# Designing a nanobody against a DAGKc domain-containing protein

The target, a DAGKc domain-containing protein from fabids: MEQPENPEQPIMADRVIVNGCVTELTLTSNGKLKFTERGQRSLTVEKEVLGFATEGSKIKIRAIVEGGGGGIFCVASSGALVRKDIVVESLSEDSLSLWSQKLRQYIDSLGRPKRLFVFLNPFGGRKSASKIFVDHVKPLFEDADIQITLQETQYQLHAKEVAKSLDLTKYDGIVCVSGDGILVEVG

The starting nanobody, numbered sequentially rather than by an antibody scheme: EVQLVESGGGLVQPGGSLRLSCAASGFTSIFFIDSWVRQAPGKGLEWVSYIFSIIGLINYADSVKGRFTISRDNSKNTLYLQMNSLRAEDTASYYCARLDFLHPGTIVWGQGTLVTVSS

A model of the two together, with the target as the first chain:
């Protein structure tokens, strides 16, 4: 009788340098990246990886992880999530190409949105909500390879009027960020 | 299957406090925004607060600012709303909602929990 497939069967492995640590980097069939960086790490790509880029001979993985560098405690009861780069070095040219190809294939298979239209409502005086969004939230969309089109609303119902006029075939969703709520439609 | 379940509602006197919880299950992404929305009897929906999952960006409706505090416990995948200095006009059904930016489709809503502020 055949045994069931191991859900964490490695489909790629290489000896590399990850954030300065020599380790074996493994991609499993169920989408986990395993390596050692101050202890063993296992990132679920679907959950914890926003995206990646090849920069010269390196792969920079843009991740969100628990227990950022500044934390004093492990997050056993309350996890702090921080943005972290996982930098992979010491790949041959052929391995770099293959790892980039496999990571791209896996992330593309997740069906993530690529283009979002975002309404931002700067209530009150200055554009403090807009600045917070542009400085802190927009870079996270960019890290996830999501192109956003940002429009500030001018009055309470402006988002509805603009949404009625949009060519929905150009966007994978519409998001309102305001004191009136958040709305997403997938096209 | 994704699910949000609210709890912690009840009857409380004016000036009192309650903490609402919203337990999430079945979600596969960490890039999302969680919201509290309320509906007073016979009224429409009123947004109360939101929190972004990653950067802790938080916002409140003017009517609750200074009295309510939104927070998350990521290890329990639970959203909270601490409501202090409650007033009669806070009487409503309170709903949590999640928007997953990496798997957009619809906003997922909980079933609601009733808060009654009354002498």
């Amino acid at each position: 009788m055949e045994q069931p497939e191991n859900p964490e069967q490695p489909i790629m492995a290489d000896r590399v340098i990850v954030n300065g640590c020599v380790t074996e980097l493994t991609l499993t069939s169920n989408g986990k990246l395993k390596f050692t960086e101050r202890g063993q790490r296992s990132l679920t790509v679907e959950k914890e990886v926003l995206g990646f880029a090849t920069e010269g001979s390196k792969i920079k993985i843009r991740a969100i992880v628990e227990g950022g560098g500044g934390g004093i405690f492990c997050v056993a009861s309350s996890g702090a999530l921080v943005r972290k780069d996982i930098v992979v070095e010491s790949l041959s040219e052929d391995s770099l190409s293959l790892w980039s190809q496999k990571l791209r294939q896996y992330i593309d298979s997740l069906g993530r949105p690529k283009r979002l239209f975002v309404f931002l409502n700067p209530f009150g005086g200055r554009k403090s909500a807009s600045k917070i969004f542009v400085d802190h939230v927009k870079p996270l969309f960019e890290d996830a390879d999501i192109q956003i089109t940002l429009q500030e609303t001018q009055y309470q119902l402006h988002a509805k009027e603009v949404a009625k006029s949009l060519d929905l075939t150009k966007y994978d969703g519409i998001v309102c960020v305001s004191g009136d709520g958040i709305l997403v439609e997938v096209g | 299957e994704v699910q949000l379940v609210e709890s912690g509602g009840g009857l409380v006197q004016p000036g009192g406090s309650l903490r609402l919880s919203c337990a999430a299950s079945g979600f596969t992404s960490i890039f999302f925004i969680d919201s509290w929305v309320r509906q007073a009897p016979g009224k429409g929906l009123e947004w109360v607060s939101y929190i972004f999952s990653i950067i802790g960006l938080i916002n409140y409706a003017d009517s609750v600012k200074g009295r309510f505090t939104i927070s998350r416990d990521n290890s329990k995948n639970t959203l909270y709303l601490q409501m202090n200095s409650l007033r009669a006009e806070d009487t409503a059904s309170y709903y949590c909602a999640r928007l997953d930016f990496l798997h957009p489709g619809t906003i997922v809503w909980g079933q609601g929990t009733l808060v009654t502020v009354s002498s």

All structures and binding effects described here come from prediction, not measurement.

## Contacts made by CDR2 and CDR3

Trial 1 puts valine in place of Ile54 and arginine in place of Thr106. Ile54, in the binder's CDR2, rests against target Ile64 and Leu140, while Thr106, in CDR3, has no lasting partner.

The variant's predicted affinity is higher than that of the starting design, so it becomes the parent, the design on which further mutations are made. Val54 keeps the same hydrophobic neighbors, Arg106 makes no stable contact, and binder Asn74 stops packing against target Gly79. These contacts do not explain the gain, and neither mutation can be credited alone.

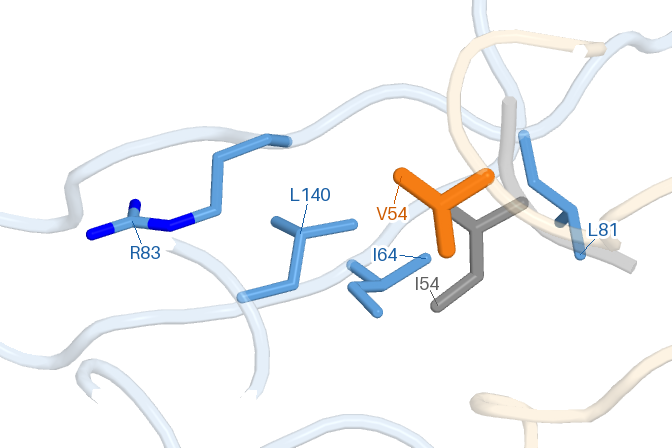
Valine in place of Ile54 near target Ile64 and Leu140, with the old side chain gray, the new one orange and target residues blue. Throughout, dashed lines are the polar contacts of just the one model drawn; a bond that most other predictions lack is treated as absent in the text.

Trial 2 places tyrosine in CDR3 in place of Ile107, which lies against target Leu183.

With this mutation, the binder is predicted to hold the target more firmly, and the tyrosine is carried forward. The new ring only grazes target Ile182. Over in CDR1, however, Phe27 gains contact with target Glu46 and Lys47, while Ile30 leaves target Glu48. The benefit may therefore come from how the whole binder settles.

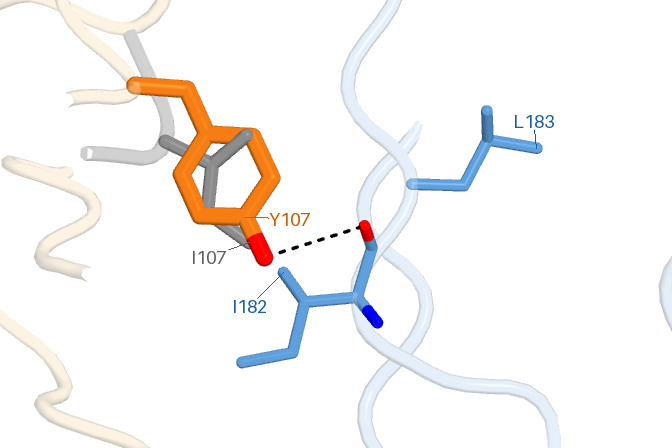
Tyrosine in place of Ile107, with target Ile182 and Leu183.

Trial 3 tests glutamine in place of Leu102, a CDR3 residue that leans on target Arg112.

Predicted engagement falls far below the parent's, and the mutation is dropped. The variant cannot be placed reliably on the target, so its contacts are unknown. Arginine has a hydrocarbon stem beneath its charged tip, and leucine plausibly suits that surface better than a polar amide does.

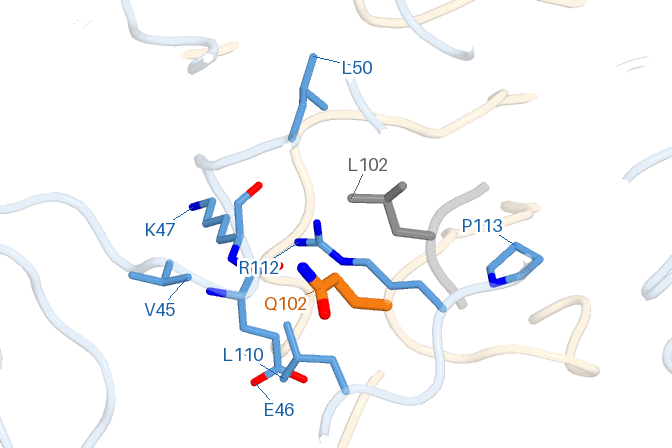
Glutamine in place of Leu102, overlaid on the parent's pose near target Leu110, Arg112 and Pro113.

Trial 4 introduces arginine in place of Asn59, a CDR2 residue with no consistent target contact.

The variant's computed affinity is lower than the parent's, so asparagine stays. Arg59 merely brushes target Ile132. A long, charged side chain without a partner may be costly here, particularly with the positive target Lys127 nearby.

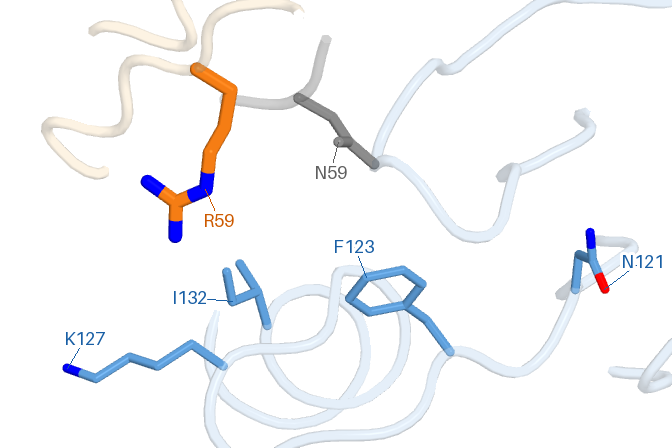
Arginine in place of Asn59, with target Phe123, Lys127 and Ile132.

## CDR1 and the surface around target Lys47 and Phe141

Trial 5 puts asparagine in place of Phe27, whose ring lies against Glu46 and Lys47 in a target helix.

The binder is expected to hold the target about as firmly as before, and the parent is unchanged. Asn27 forms a hydrogen bond to target Glu46, which may compensate for the lost ring packing.

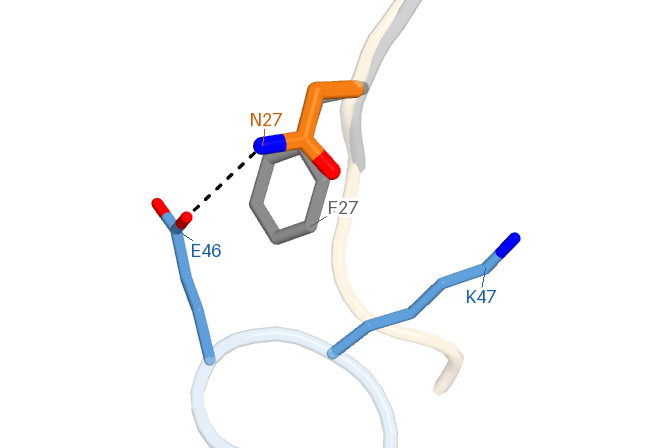
Asparagine in place of Phe27, beside target Glu46 and Lys47.

Trial 6 tries tryptophan in place of Phe27, against the same glutamate and lysine of the target.

Modelled engagement is comparable to the parent's, and phenylalanine remains. Trp27 covers the same residues, while binder Ile30 loses its packing against target Lys47. This charged surface appears to accommodate extra bulk without rewarding it.

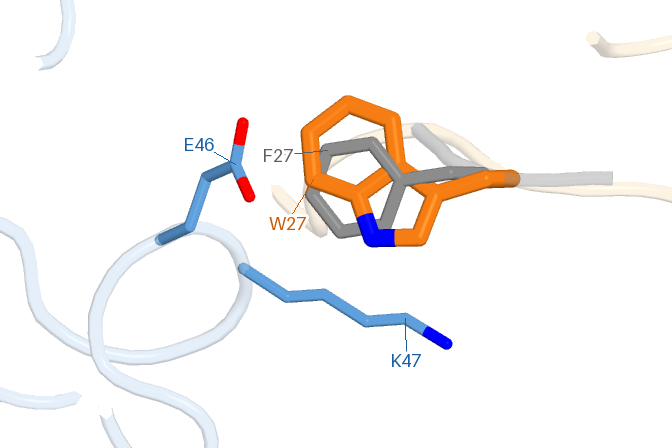
Tryptophan in place of Phe27, beside target Glu46 and Lys47.

Trial 7 combines phenylalanine in place of Leu99 with glycine in place of Phe101, both in CDR3. Leu99 touches target Val175 and Val184, and Phe101 touches target Phe141 and Val175.

Predicted affinity is lower than the parent's, and neither mutation is kept. Phe99 reaches target Phe141 and Val175, but Gly101 only skims Pro113, Phe141 and Ile146 of the target. Binder Phe27 also loses its contacts. Moving the ring may leave this hydrophobic patch poorly filled, and glycine may loosen the loop, but the two effects cannot be separated.

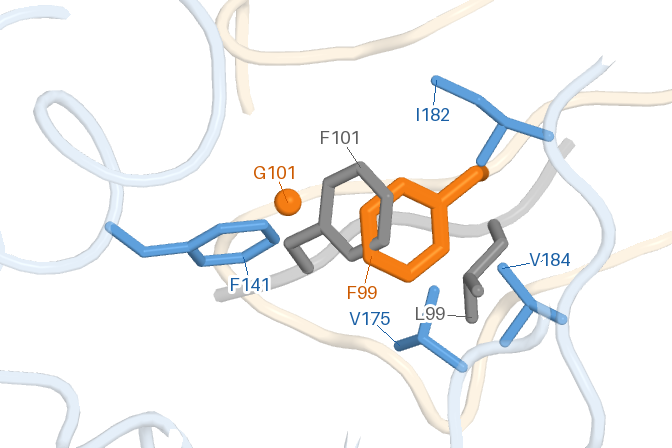
Phenylalanine in place of Leu99 and glycine in place of Phe101, with target Phe141, Val175 and Val184.

Trial 8 puts valine in place of Phe31, the CDR1 residue nestled among target Leu50, Leu140 and Phe141.

With valine, the binder is predicted to hold the target far less firmly, so the parent stands. Val31 makes only glancing contact with target Leu50 and Phe141. Binder Phe27 again disengages, and binder Ile30 loses its backbone hydrogen bond with target Lys47. Valine is hydrophobic but probably too short to fill this site and anchor the loop.

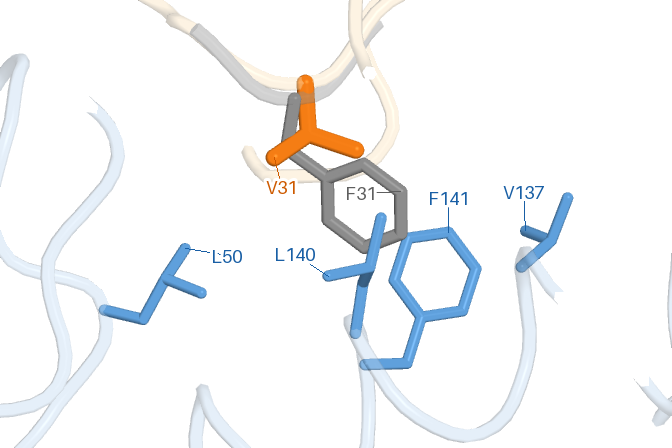
Valine in place of Phe31, with target Leu50, Val137, Leu140 and Phe141.

Trial 9 introduces asparagine in place of Ile30. This CDR1 residue contacts target Lys47, Ile64 and Leu81, and its backbone hydrogen-bonds to that of Lys47.

Computed engagement improves, and the variant becomes the parent. Asn30 preserves those contacts and adds a hydrogen bond to the backbone of target Ile64, while neighboring binder Phe32 picks up target Leu81. The added bond is a likely source of the gain: even a hydrophobic strand residue offers polar backbone atoms to a suitably placed amide.

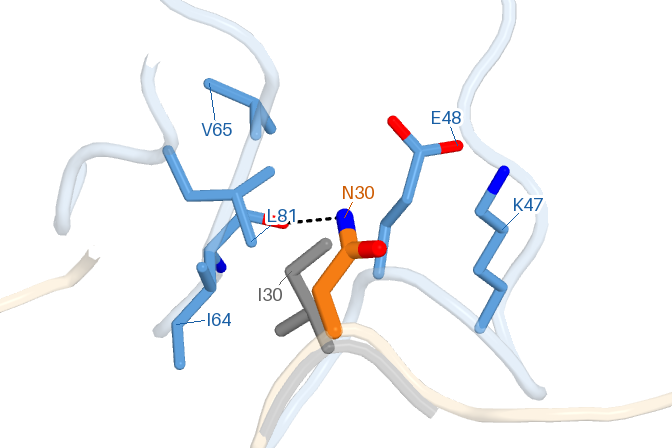
Asparagine in place of Ile30, with target Lys47, Ile64 and Leu81.

## The target's Val177 region and the flanking loops

Trial 10 pairs tryptophan in place of Tyr50 with phenylalanine in place of Tyr107. The CDR2 tyrosine touches target Gly181, and the CDR3 tyrosine now touches target Val184.

The variant's predicted affinity is about the same as the parent's, and both tyrosines stay. Trp50 lies against target Val177, while Phe107 hardly reaches target Ile182. Both positions may simply tolerate another aromatic ring, although opposing effects could also cancel.

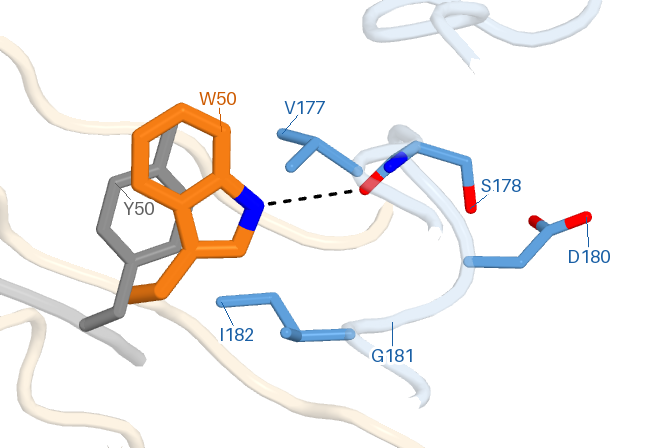
Tryptophan in place of Tyr50, with target Val177, Ser178, Gly181 and Ile182.

Trial 11 puts glycine in place of His103, a CDR3 residue in faint contact with target Pro113.

The binder is predicted to hold the target more firmly, and glycine is carried forward. Its own contact with Pro113 remains faint. Elsewhere, binder Thr28 gains a backbone hydrogen bond to target Lys47, and binder Tyr50 and Phe52 gain target Val177 and Phe133, respectively. Some contacts are lost, including that of Phe52 with target Leu140. Glycine may let CDR3 adopt a shape that seats the other loops better.

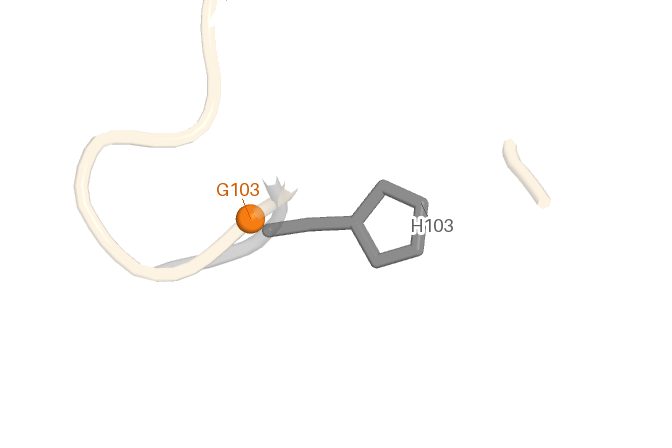
Glycine in place of His103, with no target residue close enough to be drawn.

Trial 12 returns to CDR1 with leucine in place of Phe27, which still rests on target Glu46 and Lys47.

Predicted engagement is comparable to the parent's, so the mutation is not adopted. Leu27 keeps both neighbors, although binder Thr28 loses its hydrogen bond to Lys47. Since asparagine, tryptophan and leucine all fare alike, this position seems to have little chemical preference.

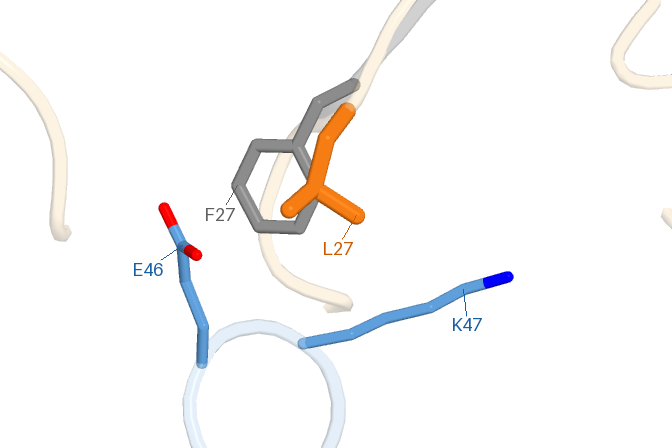
Leucine in place of Phe27, beside target Glu46 and Lys47.

Trial 13 tests methionine in place of Phe52, a CDR2 residue spanning target Phe133, Val137 and Val177.

Computed affinity is essentially unchanged, and the parent is retained. Met52 contacts only Val137 of that group. A flexible hydrophobic side chain apparently suffices, so fewer contacts need not mean weaker predicted binding.

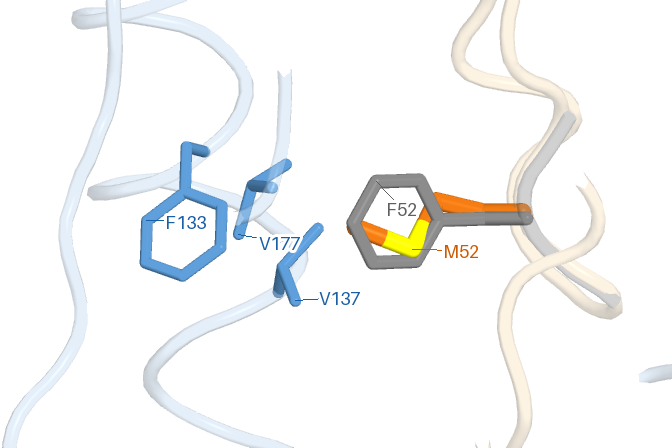
Methionine in place of Phe52, with target Phe133, Val137 and Val177.

## Along CDR2 and across to target Arg112

Trial 14 combines phenylalanine in place of Tyr50 with tyrosine in place of Ile55. In the parent, Tyr50 touches target Val177 and Ser178, and Ile55 touches target His136.

The binder is expected to hold the target about as firmly, and neither mutation is kept. It sits differently, though. Phe50 meets target Ala129, Ile132, Gly181 and Ile182, while Tyr55 contacts target Val82 and forms a backbone hydrogen bond with target Leu81. Framework Trp47 of the binder leaves target Ser178 and Gly179. The gains and losses seem to balance.

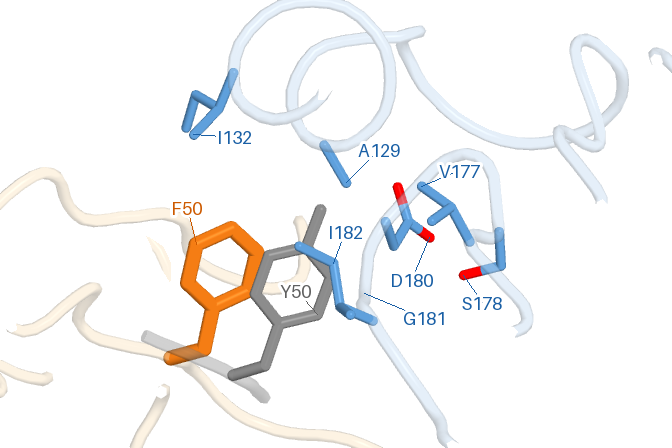
Phenylalanine in place of Tyr50, with target Ala129, Ile132, Val177, Gly181 and Ile182.

Trial 15 puts asparagine in place of Gly56, a CDR2 residue with no regular target partner.

Modelled engagement stays level with the parent's, and glycine remains. Asn56 finds no partner either, which probably explains the tolerance.

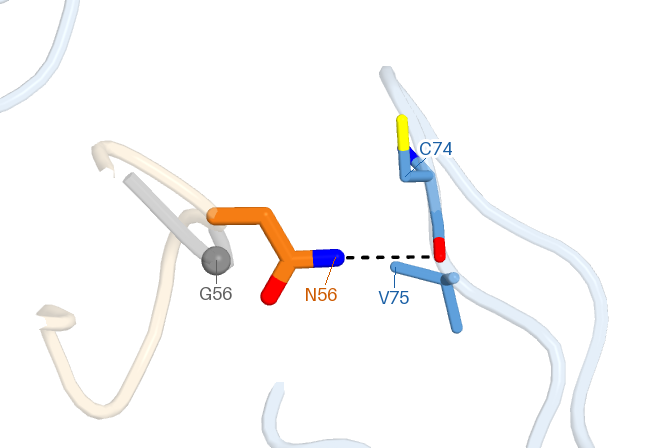
Asparagine in place of Gly56, with target Cys74 and Val75.

Trial 16 introduces asparagine in place of Leu102, the CDR3 residue lying against target Arg112.

Predicted affinity is far lower than the parent's, so leucine stays. Asn102 hydrogen-bonds to target Arg112 and the backbone of target Glu46, but the binder is repositioned, and its Phe27 and Thr28 lose their contacts with target Lys47. Together with the glutamine result, this suggests that the site needs nonpolar packing, which new hydrogen bonds do not replace.

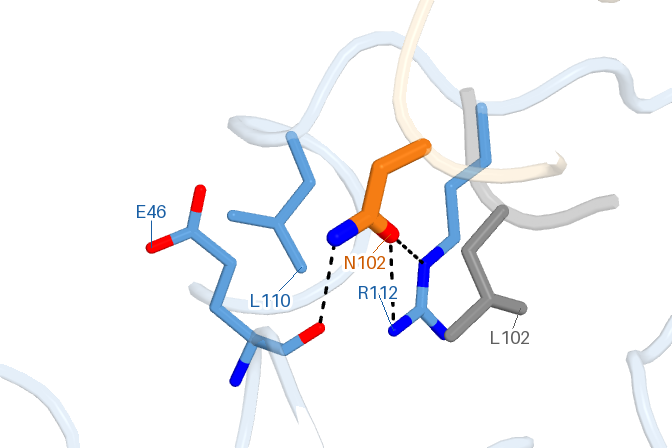
Asparagine in place of Leu102, with the old binder overlaid on the new pose near target Glu46, Leu110 and Arg112.

Trial 17 pairs lysine in place of Ser53 with leucine in place of Phe101. Ser53, in CDR2, lightly touches target Leu81, and Phe101, in CDR3, rests on target Phe141.

The binder is predicted to hold the target less firmly, and both mutations are dropped. Lys53 hydrogen-bonds to target Ser78 and lies along Leu81, while Leu101 contacts target Phe141 and Leu183. The binder also moves, losing the Thr28 hydrogen bond and the Trp47 contacts with target Ser178 and Gly179. That displacement may outweigh the local gains, but either mutation could be responsible.

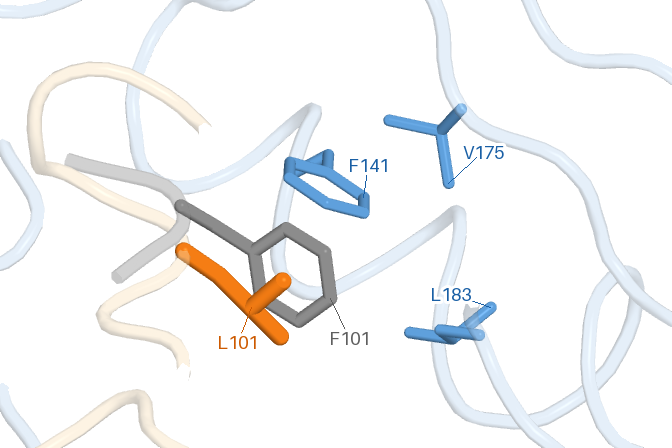
Leucine in place of Phe101, with target Phe141, Val175 and Leu183.

## The resulting complex

The best design overall comes from trial 11 and carries Asn30, Val54, Gly103, Arg106 and Tyr107. Its predicted binding is far better than that of the starting nanobody, and its interface is modelled with confidence.

Its sequence is: EVQLVESGGGLVQPGGSLRLSCAASGFTSNFFIDSWVRQAPGKGLEWVSYIFSVIGLINYADSVKGRFTISRDNSKNTLYLQMNSLRAEDTASYYCARLDFLGPGRYVWGQGTLVTVSS

In this complex, binder Arg106 forms a salt bridge with target Glu185, and binder Tyr107 touches target Leu183 and hydrogen-bonds to the backbone of target Cys176. These interactions are absent when the residues are first introduced, so they cannot be assumed to explain the early gains.

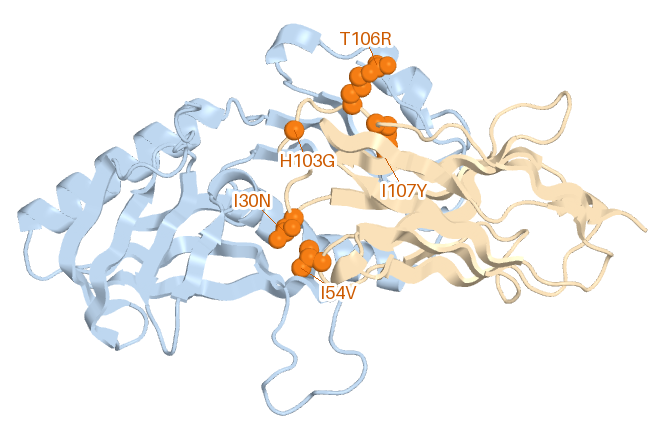
The final complex, with the target pale blue, the binder pale orange and side chains that differ from the start shown as orange spheres.

## What this target wants from a binder

The predictions favor a hydrophobic center. Binder position 31 needs a large side chain such as phenylalanine against target Leu50, Leu140 and Phe141, and position 102 favors leucine against target Arg112. Phe101 is also worth preserving, although both unfavorable replacements come with a second mutation. Around these, binder Leu99, Phe52 and Val54 supply nonpolar contact with target Val175, Val137 and Ile64, respectively.

Polar groups are favored where they add a bond while preserving the fit, as binder Asn30 does with the backbone of target Ile64. Glycine is preferred to histidine at binder position 103 and tyrosine to isoleucine at 107, while positions 27, 52 and 56 accept the substitutions tried.

The predictions argue against shrinking binder Phe31, putting an amide side chain at 102 or placing arginine at 59. They also discourage mutations that displace CDR1 from target Lys47 without compensation, a pattern shared by several of the weaker modelled binders.